Substitutions in a nanobody against a rhodanese domain-containing protein

The target is a rhodanese domain-containing protein from Bacteria candidate phyla: MKPKDLKSKITNKEEFILLDVREREEFEPENTIPGAQNMPMGKVFLEAAKGNLPKDKKIITICKKGGRCEIVARELEKKGYDIEHLEGGIDAWKEEAS

The starting nanobody, numbered sequentially rather than by an antibody scheme: QVQLQESGGGLVQAGDSLRLSCTTSGSTLSDYSMGWFRQAPGEEREFGASILRGGSTDYADSVKGRFTISRDNAKNTVYLQMNSLKAEDTAVYYCAATLGNILRVSDLYDYWGQGTQVTVSS

Backbone model:
């Protein structure tokens, strides 16, 4: 998903999950996307295995540059999640949101 | 910020019903998704039920069909109606609040109540 598409979802007040997969130490409220919950990549896989991530809602993974969140999105898509990553991560989001 | 206070716990017999309340102060309940978690002695905190800002509900398999979560935003209160109680429902029950939409993971909740004891004797 491109930053422009995510901006449209937020503007239209669509229901979805924002999942920031950075390490906790990297997660700052002022340097993330509003409404994001932080869950480091390893914990995402653990909680998915426990059945604690919803499959009936769109999940958008975010990280700094798009790498880690792409890995998470690809692996969970194989398991039937409605999931994709934010292309270019938070860095690309900041450029589009300005 | 947001303060949460549970009430309505107590000692009951198996098969009885209880209703727990969770009252919020310091902010407007309508902005939050809410969850009920429980913890038996020596066990990890376990998801029970959750309700989104929009009213959509979710339940752990162990309580589905017996427990009902509801919200009254005008009273800043969330309820957990517990029917057909079993001995295995004995625990401290906690309410919790988050601005997010992942509701089964306790670490993702920002505000927690102090808990209320529910004891179900057989």
């Amino acid at each position: 998903m491109k930053p422009k598409d995510l901006k449209s979802k937020i503007t239209n007040k669509e229901e979805f999950i924002l999942l920031d997969v950075r390490e906790r130490e990297e997660f700052e409220p002022e340097n993330t996307i509003p409404g994001a919950q932080n869950m480091p990549m390893g914990k995402v896989f653990l909680e998915a295995a426990k059945g604690n991530l919803p499959k009936d809602k769109k999940i958008i993974t975010i990280c700094k540059k798009g790498g880690r969140c792409e890995i998470v999105a690809r692996e969970l898509e194989k398991k039937g999640y409605d999931i994709e990553h934010l292309e270019g991560g938070i860095d690309a989001w900041k450029e589009e949101a300005s | 910020q947001v303060q949460l206070q549970e009430s309505g716990g107590g000692l009951v017999q198996a098969g009885d019903s209880l209703r727990l309340s969770c009252t919020t102060s310091g902010s407007t309940l309508s902005d939050y998704s809410m969850g009920w978690f429980r913890q038996a002695p020596g066990e990890e905190r376990e998801f029970g039920a959750s309700i989104l800002r929009g009213g959509s509900t979710d339940y752990a398999d162990s309580v589905k069909g017996r427990f009902t979560i509801s919200r009254d935003n005008a009273k800043n209160t969330v309820y957990l109606q517990m029917n057909s109680l079993k001995a295995e429902d004995t625990a401290v029950y906690y309410c919790a609040a988050t601005l997010g939409n992942i509701l089964r993971v306790s670490d993702l909740y920002d505000y927690w109540g102090q808990g209320t004891q529910v004891t179900v004797s057989s």

Every structure and change in binding described here is a computed prediction, not a measurement.

What happens when the binder's CDR3 loop takes G100Y and L108A? G100 only grazes the target's G35 and Q37, while L108 rests against Q37 and M39. The modelled interface deteriorates sharply, and both substitutions are dropped. No reliable bound arrangement emerges. Tyrosine may be too bulky for the space a glycine occupies, but this trial cannot separate the two changes.

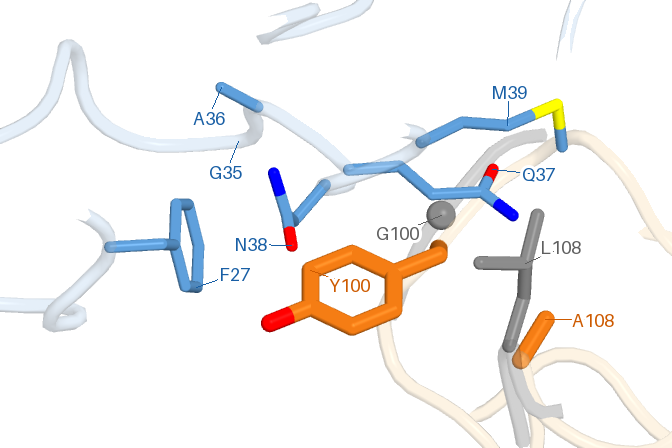
G100Y and L108A near the target's G35, Q37 and M39, with old side chains in gray, new ones in orange and target residues in blue. Here and below, any dashes link polar atoms that lie close in one sampled model; the discussion ignores those that don't recur across predictions.

How does the binder fare with L52W in CDR2 and L108Q? Its L52 lies at the fringe of the target's E15 and K57, and L108 covers Q37 and M39. The pair is predicted to be harmless but no help, so the starting design remains the current lead. Tryptophan settles against E15. Glutamine keeps the M39 contact and hydrogen-bonds to Q37 and the backbone of the target's N38, which may offset the loss of leucine's nonpolar surface.

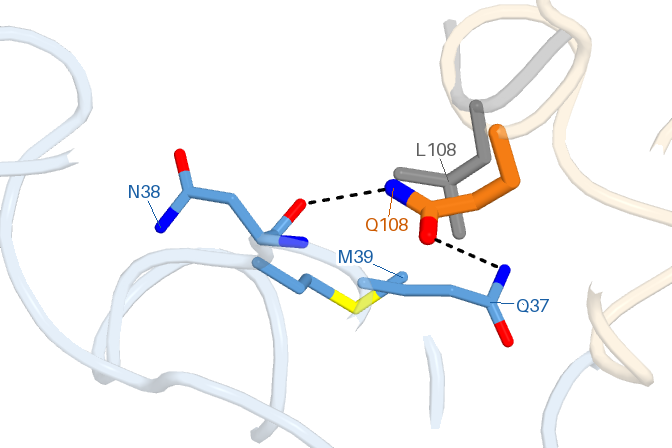
L108Q with the target's Q37, N38 and M39.

What does N101M do on its own? In CDR3, N101 hydrogen-bonds to the backbone of the target's F16 and, through its own backbone, to Q37. The modelled interaction gets stronger, and this variant becomes the current lead. Methionine gives up those bonds and lies across E15, F16, I17 and K57. A long, flexible, nonpolar side chain probably gains more by covering this patch than asparagine does from bonds that must compete with water.

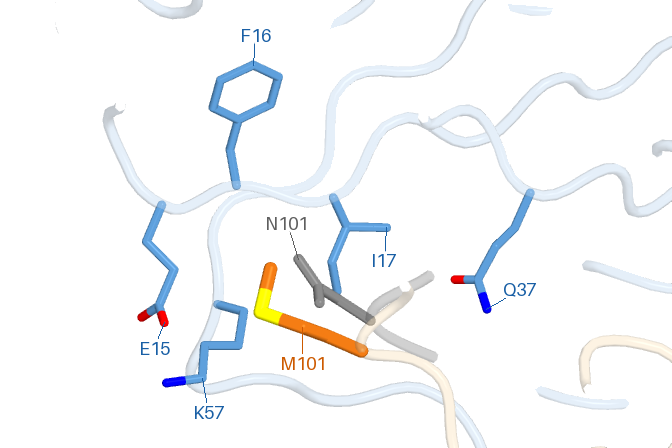
N101M among the target's E15, F16, I17, Q37 and K57.

What comes of pairing T98D with L108N? The binder's T98 just reaches the target's Q37, and L108 sits on Q37 and M39. This variant is expected to be a much weaker binder and is set aside. Aspartate hydrogen-bonds to Q37, but asparagine only skims Q37, N38 and M39. The binder's I102 gains contact with M39 and loses its backbone bond to Q37. Placing a charge beside the interface may cost more than the new bond repays, though either substitution could be responsible.

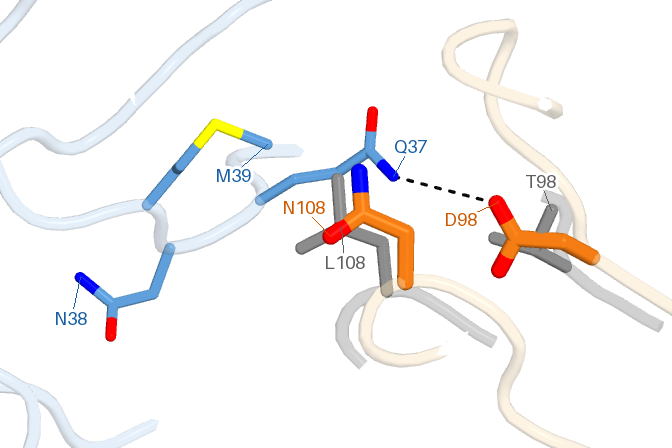
L108N and T98D beside the target's Q37, N38 and M39.

How do I102M and D107S affect the interface? The binder's I102 nestles against the target's I17, L19 and Q37, with a backbone bond to Q37, and D107 forms a salt bridge with K43. Together they are predicted to impair binding, and neither is kept. Methionine retains I17, L19 and the backbone bond and reaches the target's N52, L53 and P54, while serine hardly meets K43. The lost bridge or a looser fit than branched isoleucine gives could explain the result.

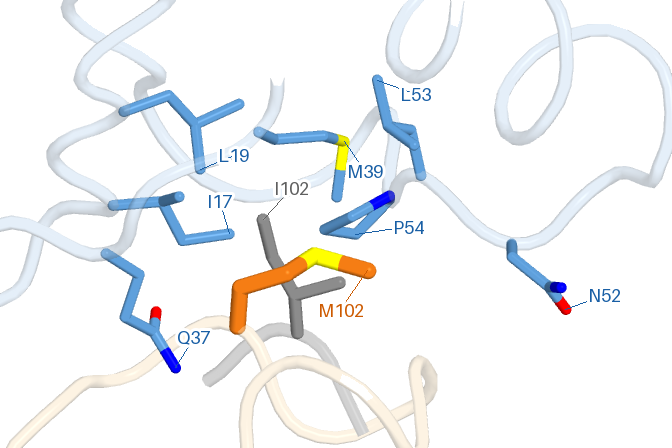
I102M with the target's I17, L19, Q37, N52, L53 and P54.

What about M101S with D107E? M101 spans the target's E15, F16, I17 and K57, and D107 pairs with K43. The modelled interaction gets weaker, leaving the current lead unchanged. Serine rests only on I17, with a backbone bond to Q37. Glutamate preserves the salt bridge but brings its charge near the target's E47. Reduced coverage and repulsion are both plausible causes.

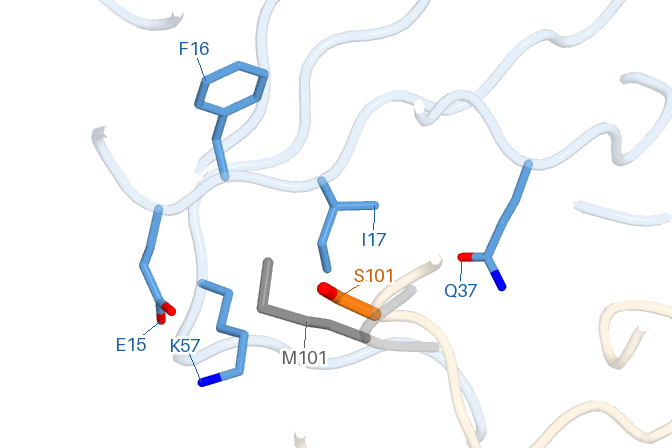
M101S near the target's E15, F16, I17, Q37 and K57.

What follows from V105K and L108V? The binder's V105 leans on the target's M39 and E47, and L108 on Q37 and M39. The combination is predicted to be very harmful and is discarded. The model finds no convincing placement for the binder. Lysine might seem a partner for E47, but it would also bring charge close to nonpolar M39 and positive K43, and the valine's share of the loss is unknown.

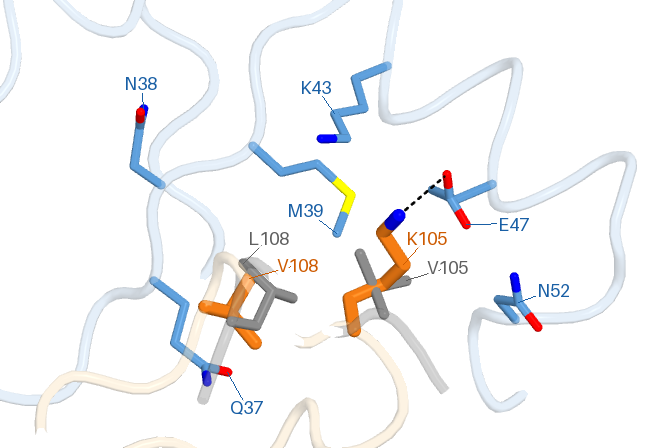
V105K and L108V with the target's Q37, M39, K43 and E47.

How does the loop respond to G100S and M101E? G100 makes slight contact with the target's Q37, while M101 covers E15, F16, I17 and K57. The modelled interface deteriorates, so the current lead stands. Serine hydrogen-bonds to Q37, while the binder's I102 loses its backbone bond there and picks up the target's P54. Glutamate still lies against K57 but sits near the like charge of E15. Repulsion, lost coverage and a displaced loop may all contribute.

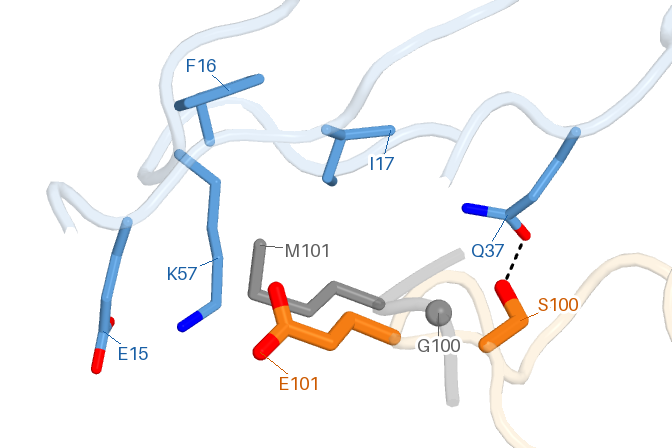
M101E and G100S with the target's E15, F16, I17, Q37 and K57.

What is the effect of T98I with D107Q? T98 brushes the target's Q37, and D107 holds the salt bridge to K43. The expected binding is about the same, and the pair is not adopted. Isoleucine remains marginal, and glutamine scarcely reaches K43. The binder's I102 trades its backbone bond to Q37 for contact with M39, and L108 comes off Q37. The salt bridge therefore seems dispensable, unless the isoleucine is compensating for it.

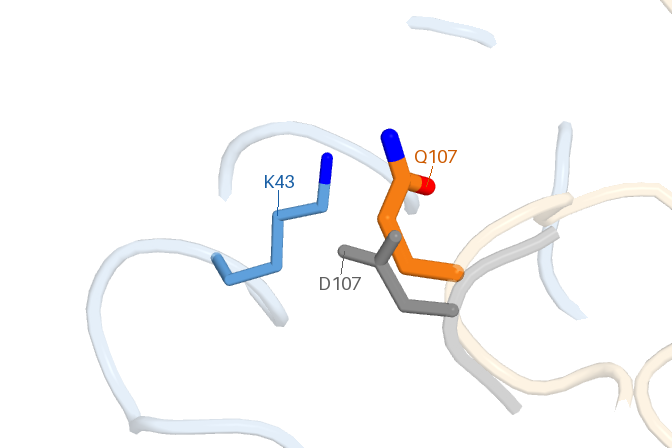
D107Q beside the target's K43.

What if M101N restores the original asparagine alongside R104T? M101 lies over the target's E15, F16, I17 and K57, and R104 rests on the target's N52. A far weaker binder is expected, and both substitutions are rejected. Asparagine recovers its earlier hydrogen bonds, threonine bonds to the backbone of N52, and the binder's V105 slides from M39 to N52. The drop is larger than the earlier gain from methionine, suggesting that R104T adds to it.

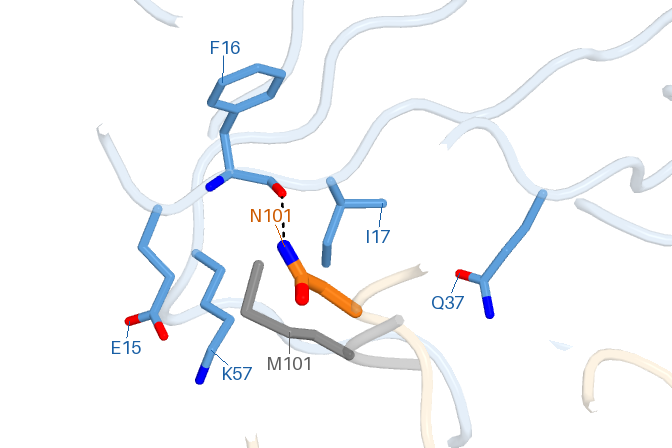
M101N with the target's E15, F16, I17, Q37 and K57.

What does L108G alone reveal? The leucine lies against the target's Q37 and M39. Removing its side chain is predicted to be harmless, with no gain to displace the current lead. Glycine makes a backbone hydrogen bond to Q37 instead. Leucine's packing appears replaceable, which hints that the earlier large losses involving position 108 owe more to the accompanying substitutions.

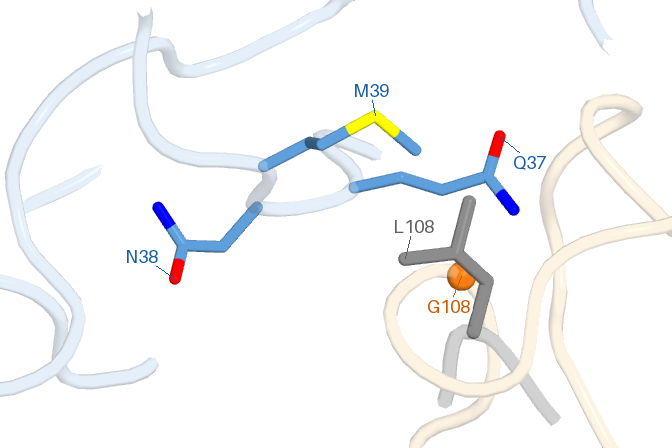
L108G near the target's Q37, N38 and M39.

And G100L alone? The glycine has only a glancing contact with the target's Q37. The substitution is predicted to impair binding severely and is not kept. Leucine does press against Q37, but the binder's I102 loses its backbone bond to that residue, V105 leaves M39 and L108 leaves Q37. A side chain here probably pushes the loop out of position, consistent with the trials containing tyrosine and serine.

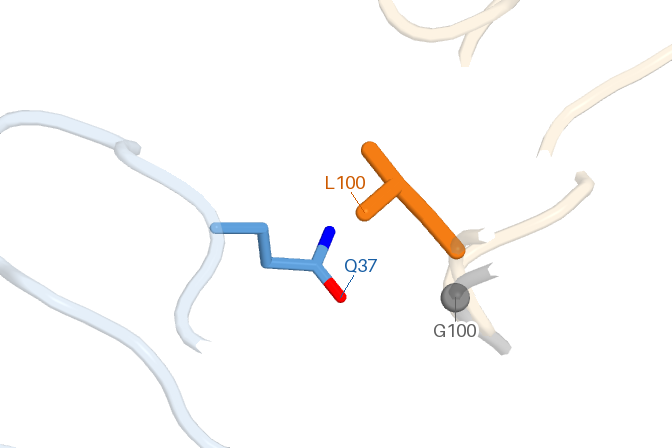
G100L next to the target's Q37.

How do the adjacent substitutions M101K and I102K perform? M101 covers the target's E15, F16, I17 and K57, while I102 meets I17, L19 and Q37 and bonds to Q37 through its backbone. The modelled interface deteriorates drastically, and the current lead is retained. No dependable complex is predicted. Lysines would have to shed water to lie against this largely nonpolar surface, a likely penalty that cannot be assigned to either one alone.

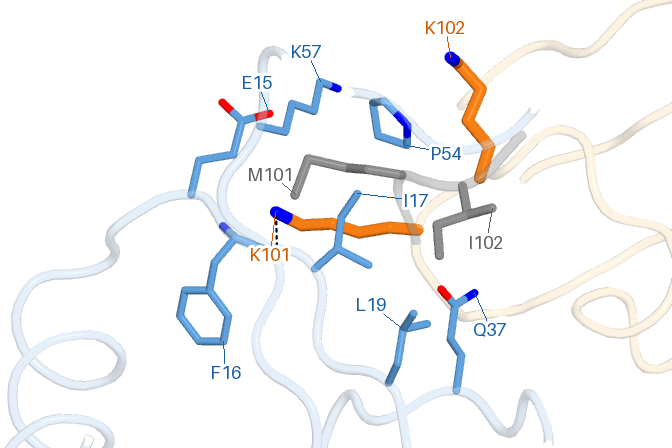
M101K and I102K with the target's E15, F16, I17, L19 and K57.

What results from I102N and R104Q? The binder's I102 contacts the target's I17, L19 and Q37, and R104 lies along the target's N52. These too are predicted to be highly harmful and are left behind. The binder has no well-defined position on the target. Polar asparagine is probably a poor match for I17 and L19, although losing the arginine may also matter.

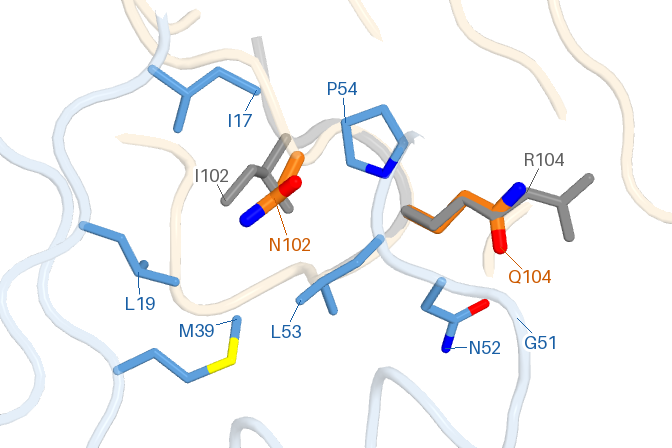
I102N and R104Q, laid onto the earlier design's pose, near the target's I17, L19, N52 and L53.

Where do V105R and D107Q take the design? V105 touches the target's M39 and E47, and D107 bridges to K43. The modelled interaction gets much weaker, so neither goes forward. Arginine forms a salt bridge with E47 but sits close to positive K43, and glutamine makes no lasting contact. The binder's M101 loses I17, R104 loses N52, and L108 loses M39 while gaining a backbone bond to Q37. Since D107Q was tolerated in another pairing, the long, charged arginine is the likelier cause.

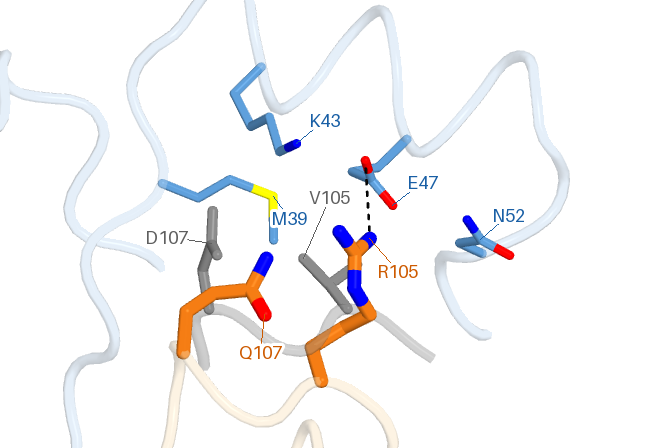
V105R and D107Q with the target's M39, K43, E47 and N52.

What do L29F in CDR1 and L52R in CDR2 bring? The binder's L29 has no persistent target contact, and its L52 only skirts the target's K57. The pair is predicted to improve binding, and both enter the current lead. Arginine forms a salt bridge with the target's D56 despite the nearby positive K57, and the binder's I102 gains contact with P54. The bridge is a plausible reason, though phenylalanine, which stays off the target, could help indirectly.

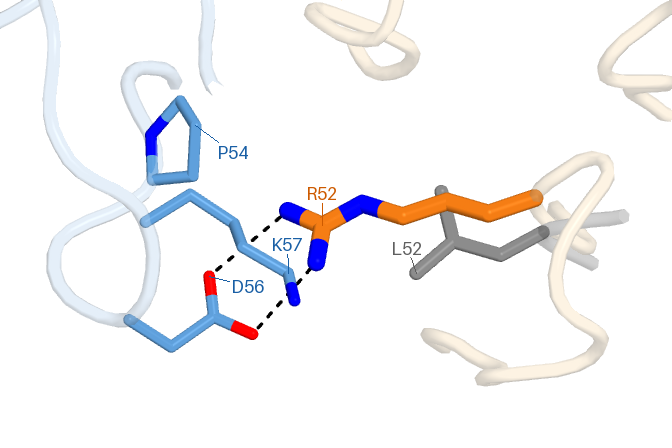
L52R with the target's P54, D56 and K57.

What happens with S106L and L108Q? The binder's S106 makes no regular contact, while L108 rests on the target's Q37 and M39. The modelled interface improves, and both substitutions are carried forward. Glutamine again hydrogen-bonds to Q37 and the N38 backbone while lying against M39. The binder's R53 gains a salt bridge with E15, and I102 shifts onto M39, leaving Q37 and P54. Leucine 106 stays clear of the target, and L108Q brought no gain when paired with L52W, so the contacts do not settle which change helps.

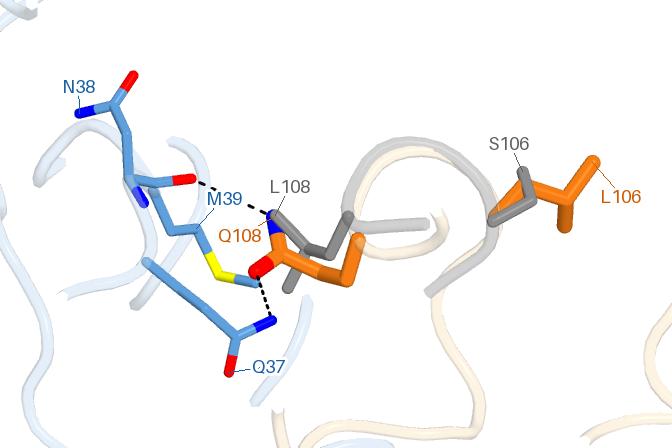
L108Q and S106L with the target's Q37, N38 and M39.

The best design overall carries L29F, L52R, N101M, S106L and L108Q. It has a confidently modelled interface and is expected to be a far stronger binder than the starting nanobody.

Its sequence is: QVQLQESGGGLVQAGDSLRLSCTTSGSTFSDYSMGWFRQAPGEEREFGASIRRGGSTDYADSVKGRFTISRDNAKNTVYLQMNSLKAEDTAVYYCAATLGMILRVLDQYDYWGQGTQVTVSS

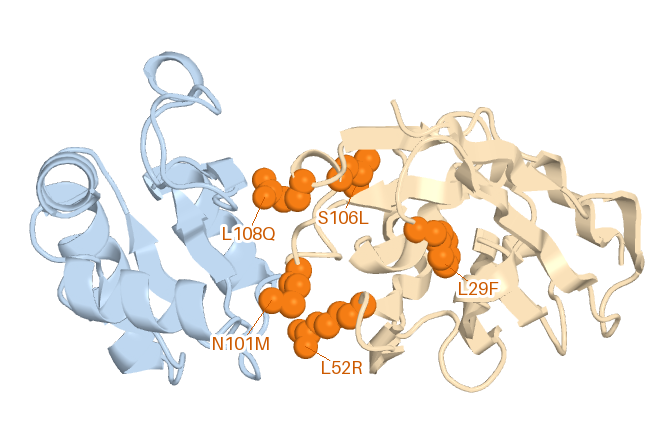
The whole final complex, with the target in pale blue, the binder in pale orange and side chains that differ from the start as orange spheres.

For this target, the predictions favor a nonpolar centre supplied by CDR3. That means methionine at binder position 101 over the target's E15, F16, I17 and K57, isoleucine at 102 against I17, L19, M39 and L53, and compact valine at 105 on M39 and E47. Glycine at 100 appears to let this loop sit close.

Around that centre, the predictions favor polar and charged partners. The binder's R52 and R53 pair with the target's D56 and E15, R104 lies along N52, and Q108 hydrogen-bonds to Q37 and the N38 backbone. D107 bridges to the target's R24 and K43 in the best design, though positions 107 and 108 both tolerate some change.

The clearest thing to avoid is bulk at 100. Polar or charged side chains at 101 and 102 and long positive ones at 105 are also disfavored, mostly on evidence from paired substitutions. A new hydrogen bond or salt bridge seems of little use when it disturbs the packing around it.